# Varying a minibinder against a DUF370 protein

The target is a bacterial DUF370 domain-containing protein.

Target sequence: MKYIEVNVKTALIVHGFDEDNQEIIEKVNDENYMKKLVSIERIQSISNQYLLVSSSHGRIIYWEYEEDYAEIKAKLESQGMIV

Starting binder sequence: DNSGNFVLVNPSAGAEEFERVFERGKSPSRVARIIARRLLRMEVSEEDLRQVERVFSRSPRLRRAMAEVKEIIAAQ

Predicted structure:
Amino acid sequence: MKYIEVNVKTALIVHGFDEDNQEIIEKVNDENYMKKLVSIERIQSISNQYLLVSSSHGRIIYWEYEEDYAEIKAKLESQGMIV
Amino acid sequence: DNSGNFVLVNPSAGAEEFERVFERGKSPSRVARIIARRLLRMEVSEEDLRQVERVFSRSPRLRRAMAEVKEIIAAQ
């Protein structure tokens, strides 16, 4: 099981779909990044703005991260985890 | 240039989630709109779409949806 350390804060939480099949999104305004050990298996994708993670209960969470995108991408590339 | 960088880390997990949306009886067009909105939130560029399309092409339903996803994103 591989993990990376990232400094993250929750930005968006997806709670599911409404009757019109639109995602129900909660915006969260956390002020502080928190260091977390994140299992790479939970990470679906990374962009300049977000780390997209999933849970076993079907929630999708958008984390903002403090590090540069290139730093996180390099960590994952070194472990052979990026397509 | 103003395009964002984007990379898929666990493409099977992403594909599996969208397959669950199909299991709820949604049409490919419904799934395409959901995919497009998530990709737009991630600020995916048109170049990055090739990455997503390659990964999702293993599923006929996702491949069909991705054709529409590309159209939706191009129209933004």
């Amino acid at each position: 099981m591989k993990y990376i350390e990232v400094n993250v804060k929750t930005a968006l939480i997806v709670h599911g779909f409404d009757e019109d099949n639109q995602e129900i999104i909660e915006k969260v305004n956390d002020e502080n990044y928190m260091k977390k050990l994140v299992s790479i298996e939970r990470i679906q994708s990374i962009s300049n703005q977000y780390l997209l993670v999933s849970s076993s209960h079907g929630r999708i969470i958008y984390w903002e991260y403090e590090e540069d995108y290139a730093e996180i991408k390099a960590k994952l590339e070194s472990q052979g985890m990026i397509v | 240039d103003n395009s964002g960088n984007f990379v898929l880390v666990n493409p099977s997990a992403g594909a599996e989630e969208f397959e669950r949306v199909f299991e709820r009886g949604k049409s490919p067009s419904r799934v395409a709109r959901i995919i497009a909105r998530r990709l737009l939130r991630m600020e995916v560029s048109e170049e990055d779409l090739r990455q997503v399309e390659r990964v999702f092409s293993r599923s006929p339903r996702l491949r069909r949806a991705m054709a529409e996803v590309k159209e939706i994103i191009a129209a933004q």

All structures and outcomes here are computed predictions, not measurements, and real binding may differ.

## The binder's strand and its two helices

The first variant, N5W, changes a loop asparagine that shares a backbone hydrogen bond with target Asn48 and rests against target Tyr69. The replacement is predicted to be damaging, and the starting design remains the parent sequence. The variant cannot be placed reliably on the target, perhaps because tryptophan disfavors the local backbone shape.

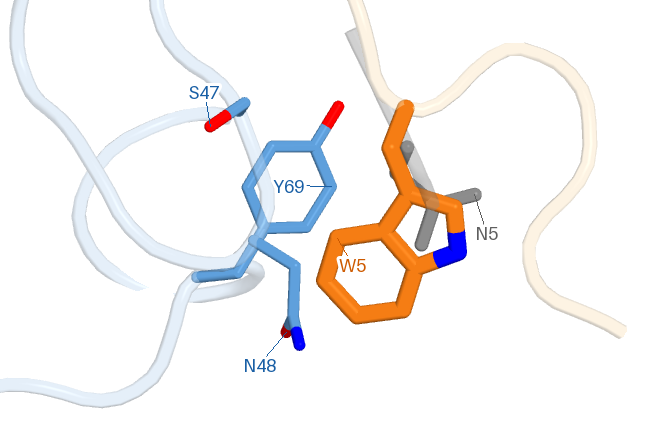
N5W beside target Ser47, Asn48 and Tyr69, with the old side chain gray, the new one orange and target residues blue. In every panel, a dashed line is a polar contact in that particular model; a bond that most other predictions lack is treated as absent in the text.

R33G removes a second-helix arginine that has no lasting contact with the target. This is predicted to be advantageous and is carried forward. Gly33 only grazes target Asn21, while binder Arg37 settles against target Asn21 and Gln22, and binder Arg38 against target Tyr62. Some hydrogen bonds are lost too, so any benefit is probably indirect.

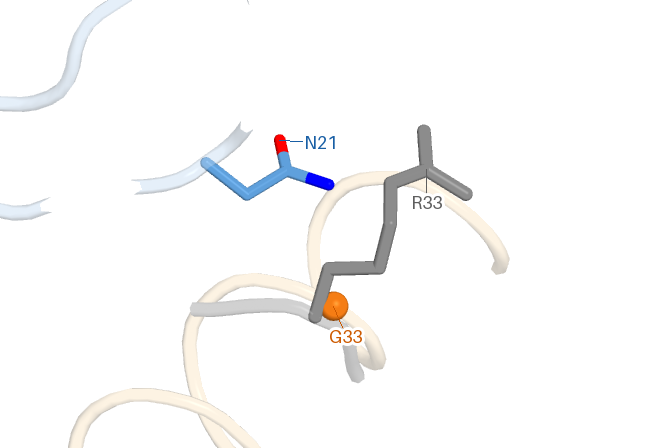
R33G next to target Asn21.

In the first helix, A13L enlarges an alanine that lies against target Gln44. The prediction is advantageous, so Leu13 joins the parent sequence. It keeps that contact and also reaches target Arg42 and Ser54, suggesting that the longer nonpolar side chain covers surface alanine leaves open.

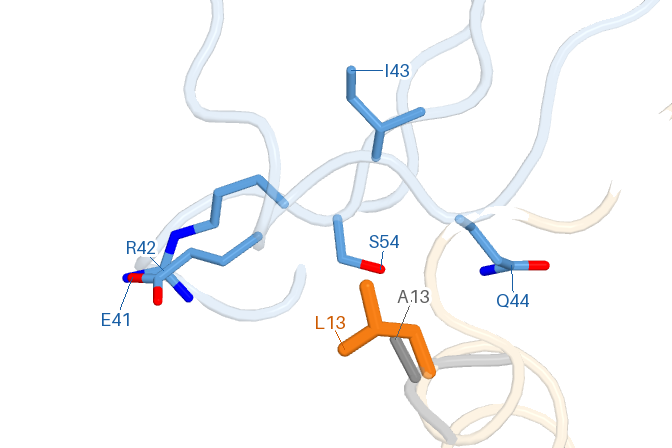
A13L with target Arg42, Gln44 and Ser54.

V9A/R30K alters two kinds of contact. Binder Val9 sits among target Ile43, Ile46, Leu76 and Ile82, while binder Arg30 hydrogen-bonds to target Asn21 and the backbone of Asp18 and Glu19. The pair is predicted to be severely damaging, and no dependable binding arrangement emerges. Alanine may underfill the hydrophobic patch, and lysine offers fewer hydrogen-bonding options than arginine; either could be responsible.

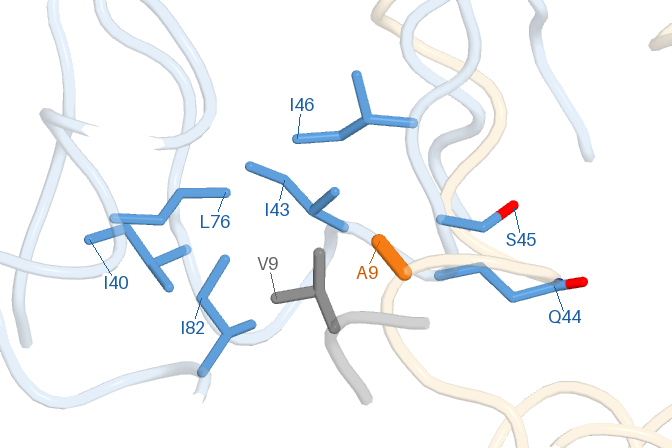
V9A overlaid on the parent's pose, among target Ile43, Ile46, Leu76 and Ile82.

F6V replaces a strand phenylalanine that lies against target Ser45 and makes a backbone hydrogen bond to target Tyr69. On its own, it is predicted to be very damaging. Val6 only brushes the target, and binder Val9 loses touch with target Leu76 and Ile82. Although valine generally suits strands, the larger ring may be needed to seat this one.

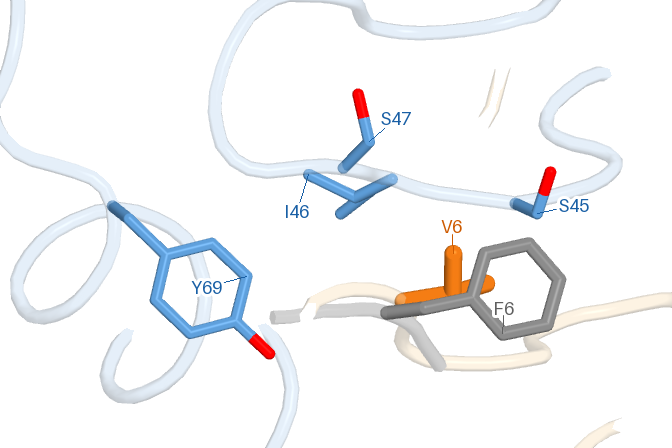
F6V near target Ser45, Ile46, Ser47 and Tyr69.

## The target's hydrophobic patch and sheet face

V9Q/L13S/R38N changes the binder valine in the hydrophobic patch, the leucine beside target Arg42, and an arginine that forms a salt bridge with target Glu23 and contacts target Leu52 and Tyr62. Severe damage is predicted, with no trustworthy model of the complex. Plausibly, polar groups are costly to bury at positions 9 and 13, while short, neutral asparagine cannot supply the salt bridge.

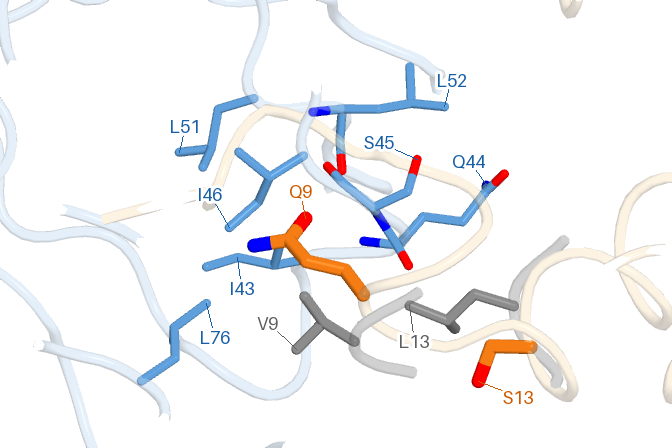
V9Q and L13S overlaid on the parent's pose, with target Ile43, Gln44, Ile46 and Leu76.

R38M/M42F replaces the same arginine along with binder Met42, which spans target Ser45 to Ser47, Leu52 and Tyr62. This combination is also predicted to be highly damaging, and its position on the target is uncertain. Methionine gives up the charge facing target Glu23, and a rigid ring may fit the sheet poorly, but the effects cannot be separated.

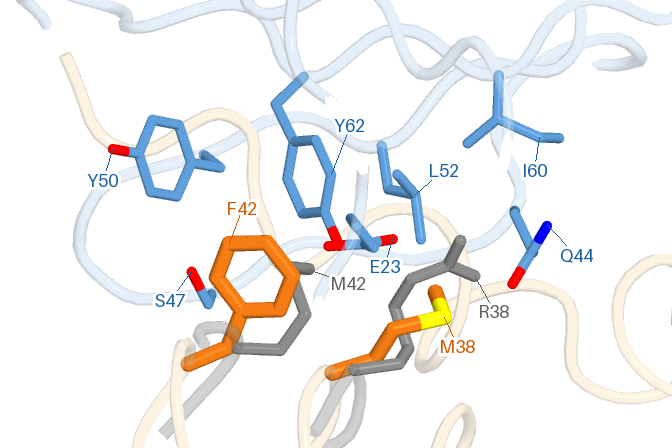
M42F and R38M overlaid on the parent's pose, with target Glu23, Tyr50, Leu52 and Tyr62.

## The binder's N-terminus and second helix

In N5V/I34L, the outgoing asparagine hydrogen-bonds to target Asn48, and the outgoing isoleucine touches target Phe17 and Asn21. The variant is predicted to be strongly damaging. Val5 preserves the backbone pairing with target Asn48 but loses the additional hydrogen bond to it, and Leu34 keeps only target Phe17. As with N5W, losing asparagine's polar group or backbone preferences may matter.

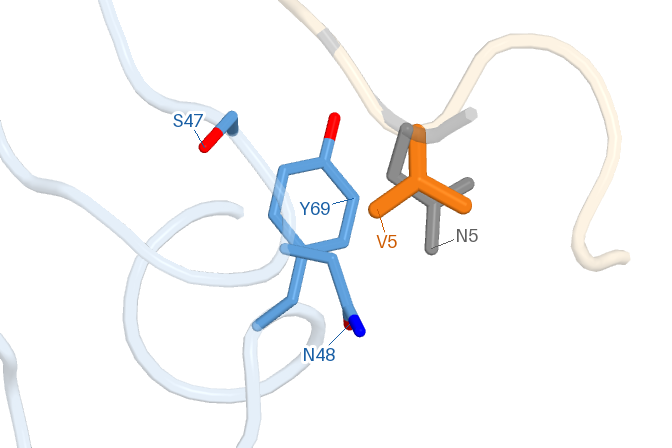
N5V with target Ser47, Asn48 and Tyr69.

D1S/P28L changes the binder's first residue and a second-helix proline, neither in steady contact with the target. Together they are predicted to be advantageous, and both enter the parent sequence. The new residues make no steady contact either, so the interface does not explain the result. Removing proline might help the helix, though that is speculation.

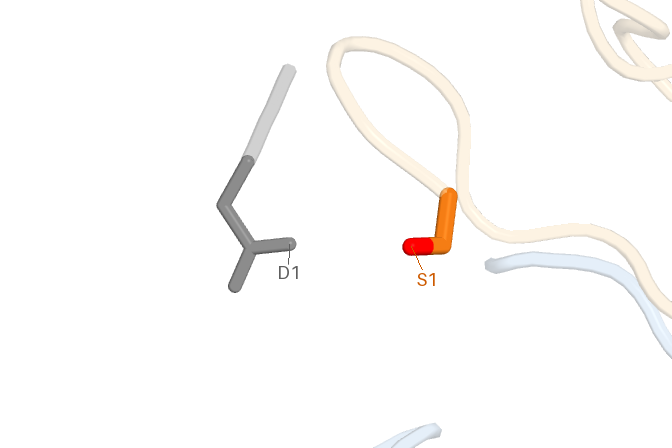
D1S, with the old binder overlaid on the new pose and no target residue close enough to draw.

I34E/R37L puts a charge where isoleucine meets target Phe17 and Asn21, and removes one where arginine lies along target Asn21 and Gln22. The predicted effect is damaging. Both new side chains touch target Phe17 and abandon those polar neighbors. Glutamate is also likely to be a poor match for an aromatic ring followed by acidic target residues.

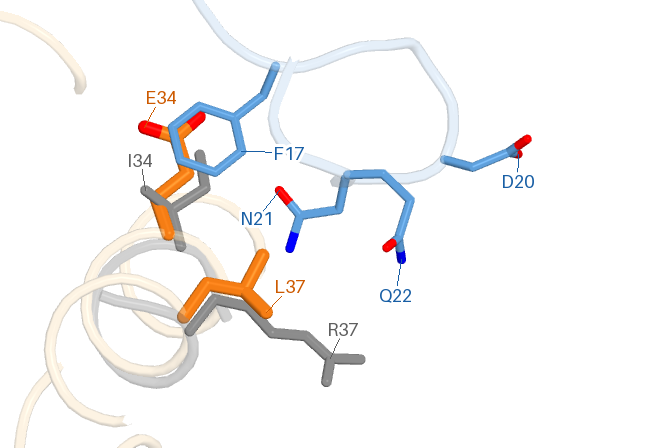
R37L and I34E beside target Phe17, Asp20, Asn21 and Gln22.

## Around target Tyr62 and Gln44

L8Y/R41K/M42L involves a strand leucine that skims target Gln44 and Ser45, an arginine that pairs with target Glu23 and touches target Ile25 and Tyr62, and the methionine on the target's sheet. The trio is predicted to be advantageous and is kept.

Tyr8 now rests firmly against target Gln44 and Ser45. Lys41 retains target Tyr62 without the salt bridge, and Leu42 nestles among target Ser47, Tyr50, Leu52 and Tyr62. Closer packing may outweigh the lost charge pair, though no single replacement can take the credit.

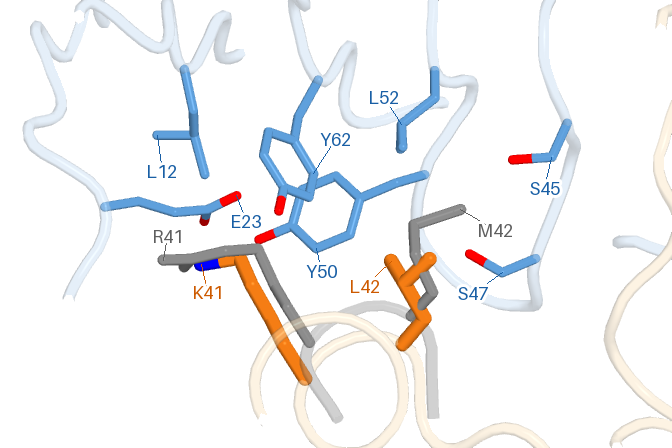
M42L and R41K with target Glu23, Ser47, Tyr50, Leu52 and Tyr62.

Next comes G14L/R37T/L42F. Binder Gly14 hardly reaches target Gln44, binder Arg37 bonds to the backbone of target Asp20 and lies along Asn21 and Gln22, and binder Leu42 occupies the site just described. These replacements are predicted to be damaging. Leu14 gains contact with target Gln44, but Thr37 keeps only target Asn21, and Phe42 loses target Tyr50 and Leu52. A bigger side chain apparently need not fit more snugly.

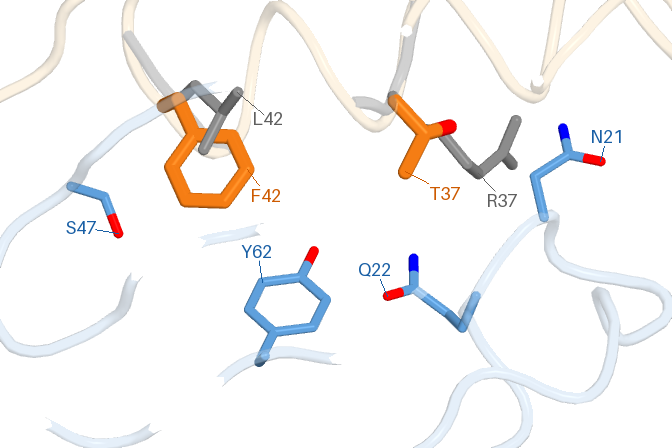
L42F and R37T near target Asn21, Gln22, Ser47 and Tyr62, with the old binder overlaid on the new pose.

N5Y/L13V exchanges the asparagine paired with target Asn48 and shortens the leucine that reaches target Arg42, Gln44 and Ser54. The prediction is heavily damaging, with no reliable placement. This fits the earlier results at position 5, although valine's shorter reach at position 13 could contribute.

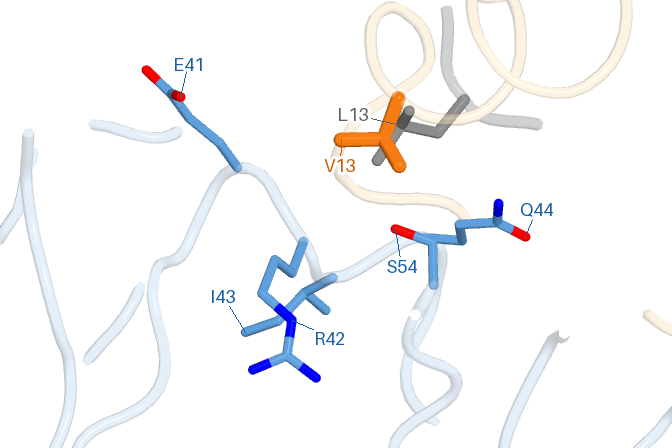
L13V with target Arg42, Gln44 and Ser54.

## From the target's acidic loop to its sheet

I34L/R37K makes conservative replacements at the isoleucine on target Phe17 and Asn21 and the arginine along target Asp20 to Gln22. They are predicted to be tolerated, with essentially no change, and the parent sequence stays. Leu34 keeps both partners, and Lys37 still bonds to the backbone of target Asp20, so similar chemistry seems sufficient. This hints that N5V was the costlier half of N5V/I34L.

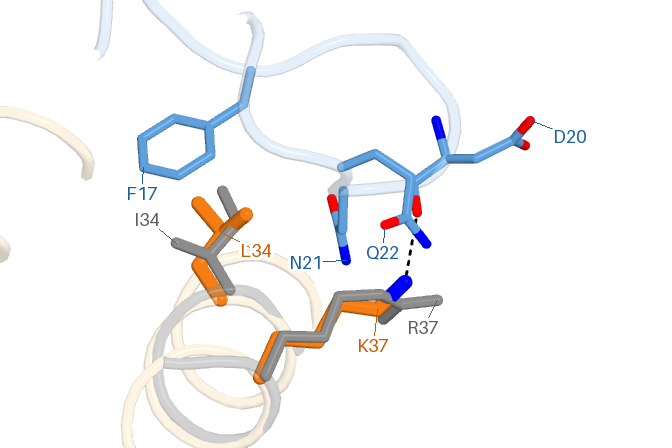
R37K and I34L beside target Phe17, Asp20, Asn21 and Gln22.

Y8H/R20L/K41W replaces the tyrosine on target Gln44 and Ser45, an arginine bonded to the backbone of target Gly58, and the lysine on target Tyr62. It is predicted to be very damaging. Trp41 adds contact with target Leu12, but His8 makes only glancing contact, Leu20 has no steady partner, and binder Arg38 no longer lies against target Tyr62. The scattered losses probably outweigh the local gain.

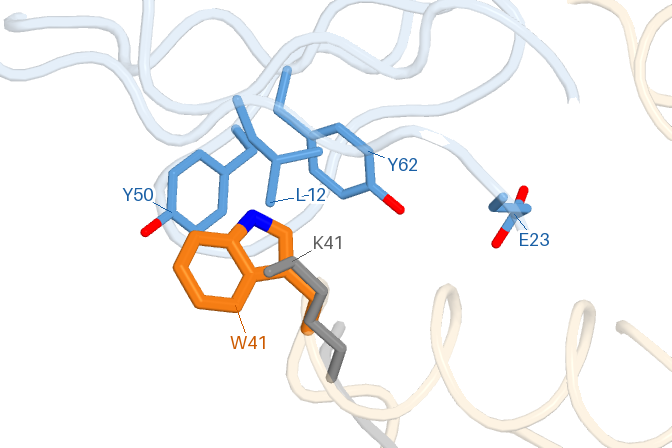
K41W among target Leu12, Glu23, Tyr50 and Tyr62.

Y8L/L42M restores two starting residues, removing the tyrosine on target Gln44 and Ser45 and the leucine beside target Tyr50. The reversal is predicted to be damaging. Leu8 scarcely meets the target, and Met42 trades target Tyr50 for Ser45 and Ile46. Since binder Lys41 is unchanged, at least one of Tyr8 and Leu42 appears to contribute in its own right.

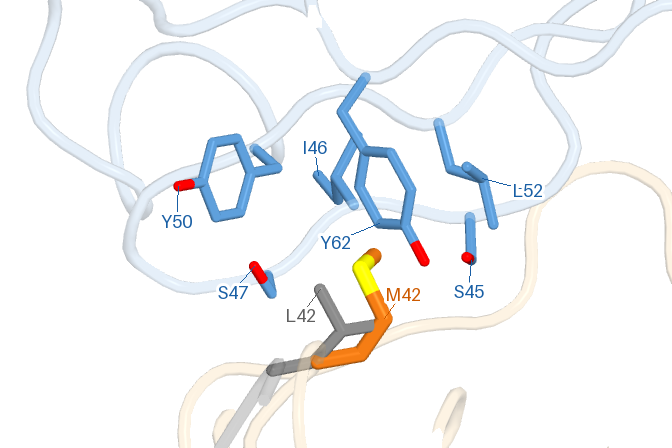
L42M with target Ser45, Ile46, Tyr50, Leu52 and Tyr62.

R24A trims a first-helix arginine that lightly brushes target Gly16 and Phe17. The replacement is predicted to be neutral and is not carried forward. Ala24 has no lasting target contact, consistent with a position that adds little to the interface.

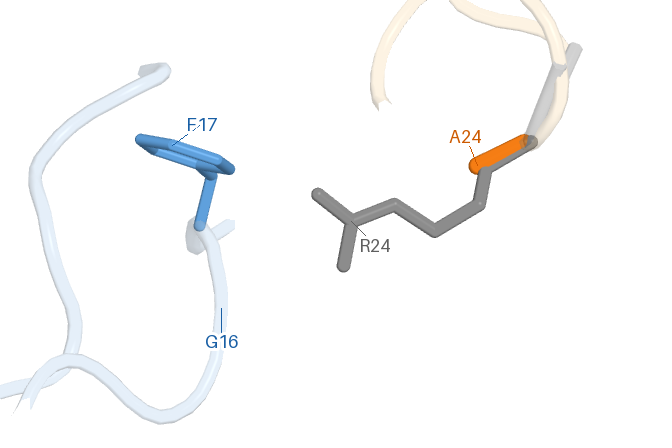
R24A near target Gly16 and Phe17.

G14M/V21L/K41R enlarges the glycine near target Gln44, a valine on target Phe17 and the lysine on target Tyr62. The set is predicted to be severely damaging. Arg41 regains the salt bridge to target Glu23, but the binder shifts, Met14 and Leu21 find no steady partners, and binder Tyr8 loses its hold on target Gln44 and Ser45. Extra bulk in the first helix may disturb how the binder sits.

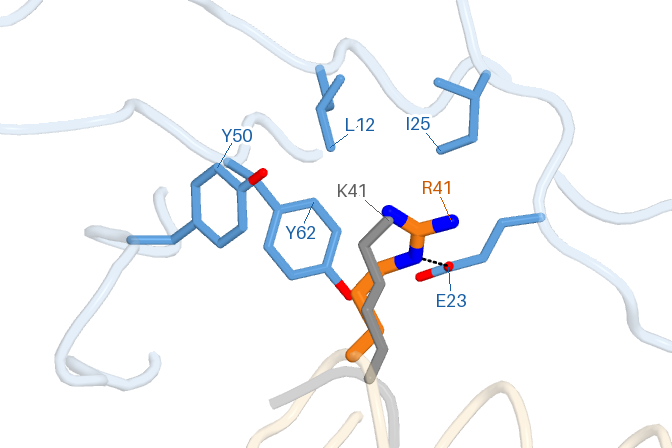
K41R with target Leu12, Glu23, Ile25 and Tyr62.

## The interface as a whole

The best design carries D1S/L8Y/A13L/P28L/R33G/R41K/M42L, a combination predicted to be highly advantageous compared with the start.

Final binder sequence: SNSGNFVYVNPSLGAEEFERVFERGKSLSRVAGIIARRLLKLEVSEEDLRQVERVFSRSPRLRRAMAEVKEIIAAQ

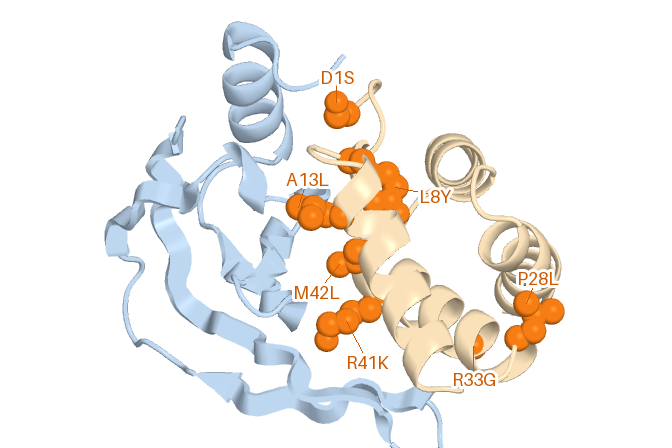
The final complex, with the target pale blue, the binder pale orange and side chains that differ from the start as orange spheres.

The predictions favor a binder whose residues 5 to 10 pair, backbone to backbone, with target Ile43 through Asn48. Along this binder stretch they prefer asparagine at 5, phenylalanine at 6 and, on evidence from combined replacements, tyrosine at 8 and nonpolar valine at 9. Binder Val7 and Asn10 also make close contacts but were never varied. Nearby, leucine at 13 does better than alanine against target Arg42, Gln44 and Ser54.

On the binder's second helix, the favored pattern is an aliphatic residue at 34 for target Phe17, long positive side chains at 30 and 37 for the acidic loop, arginine at 38 for target Glu23 and Tyr62, and lysine at 41 with leucine at 42 against the sheet. These preferences come from grouped replacements, so each is less certain alone. Glycine at 33 and the Ser1/Leu28 pair are favored despite little or no target contact.

The predictions argue against tryptophan at binder position 5 and valine at 6. They also disfavor combinations that otherwise replace Asn5, make 9 or 13 smaller or polar, remove the charge at 37 or 38, enlarge 14, or put large aromatic rings at 41 or 42.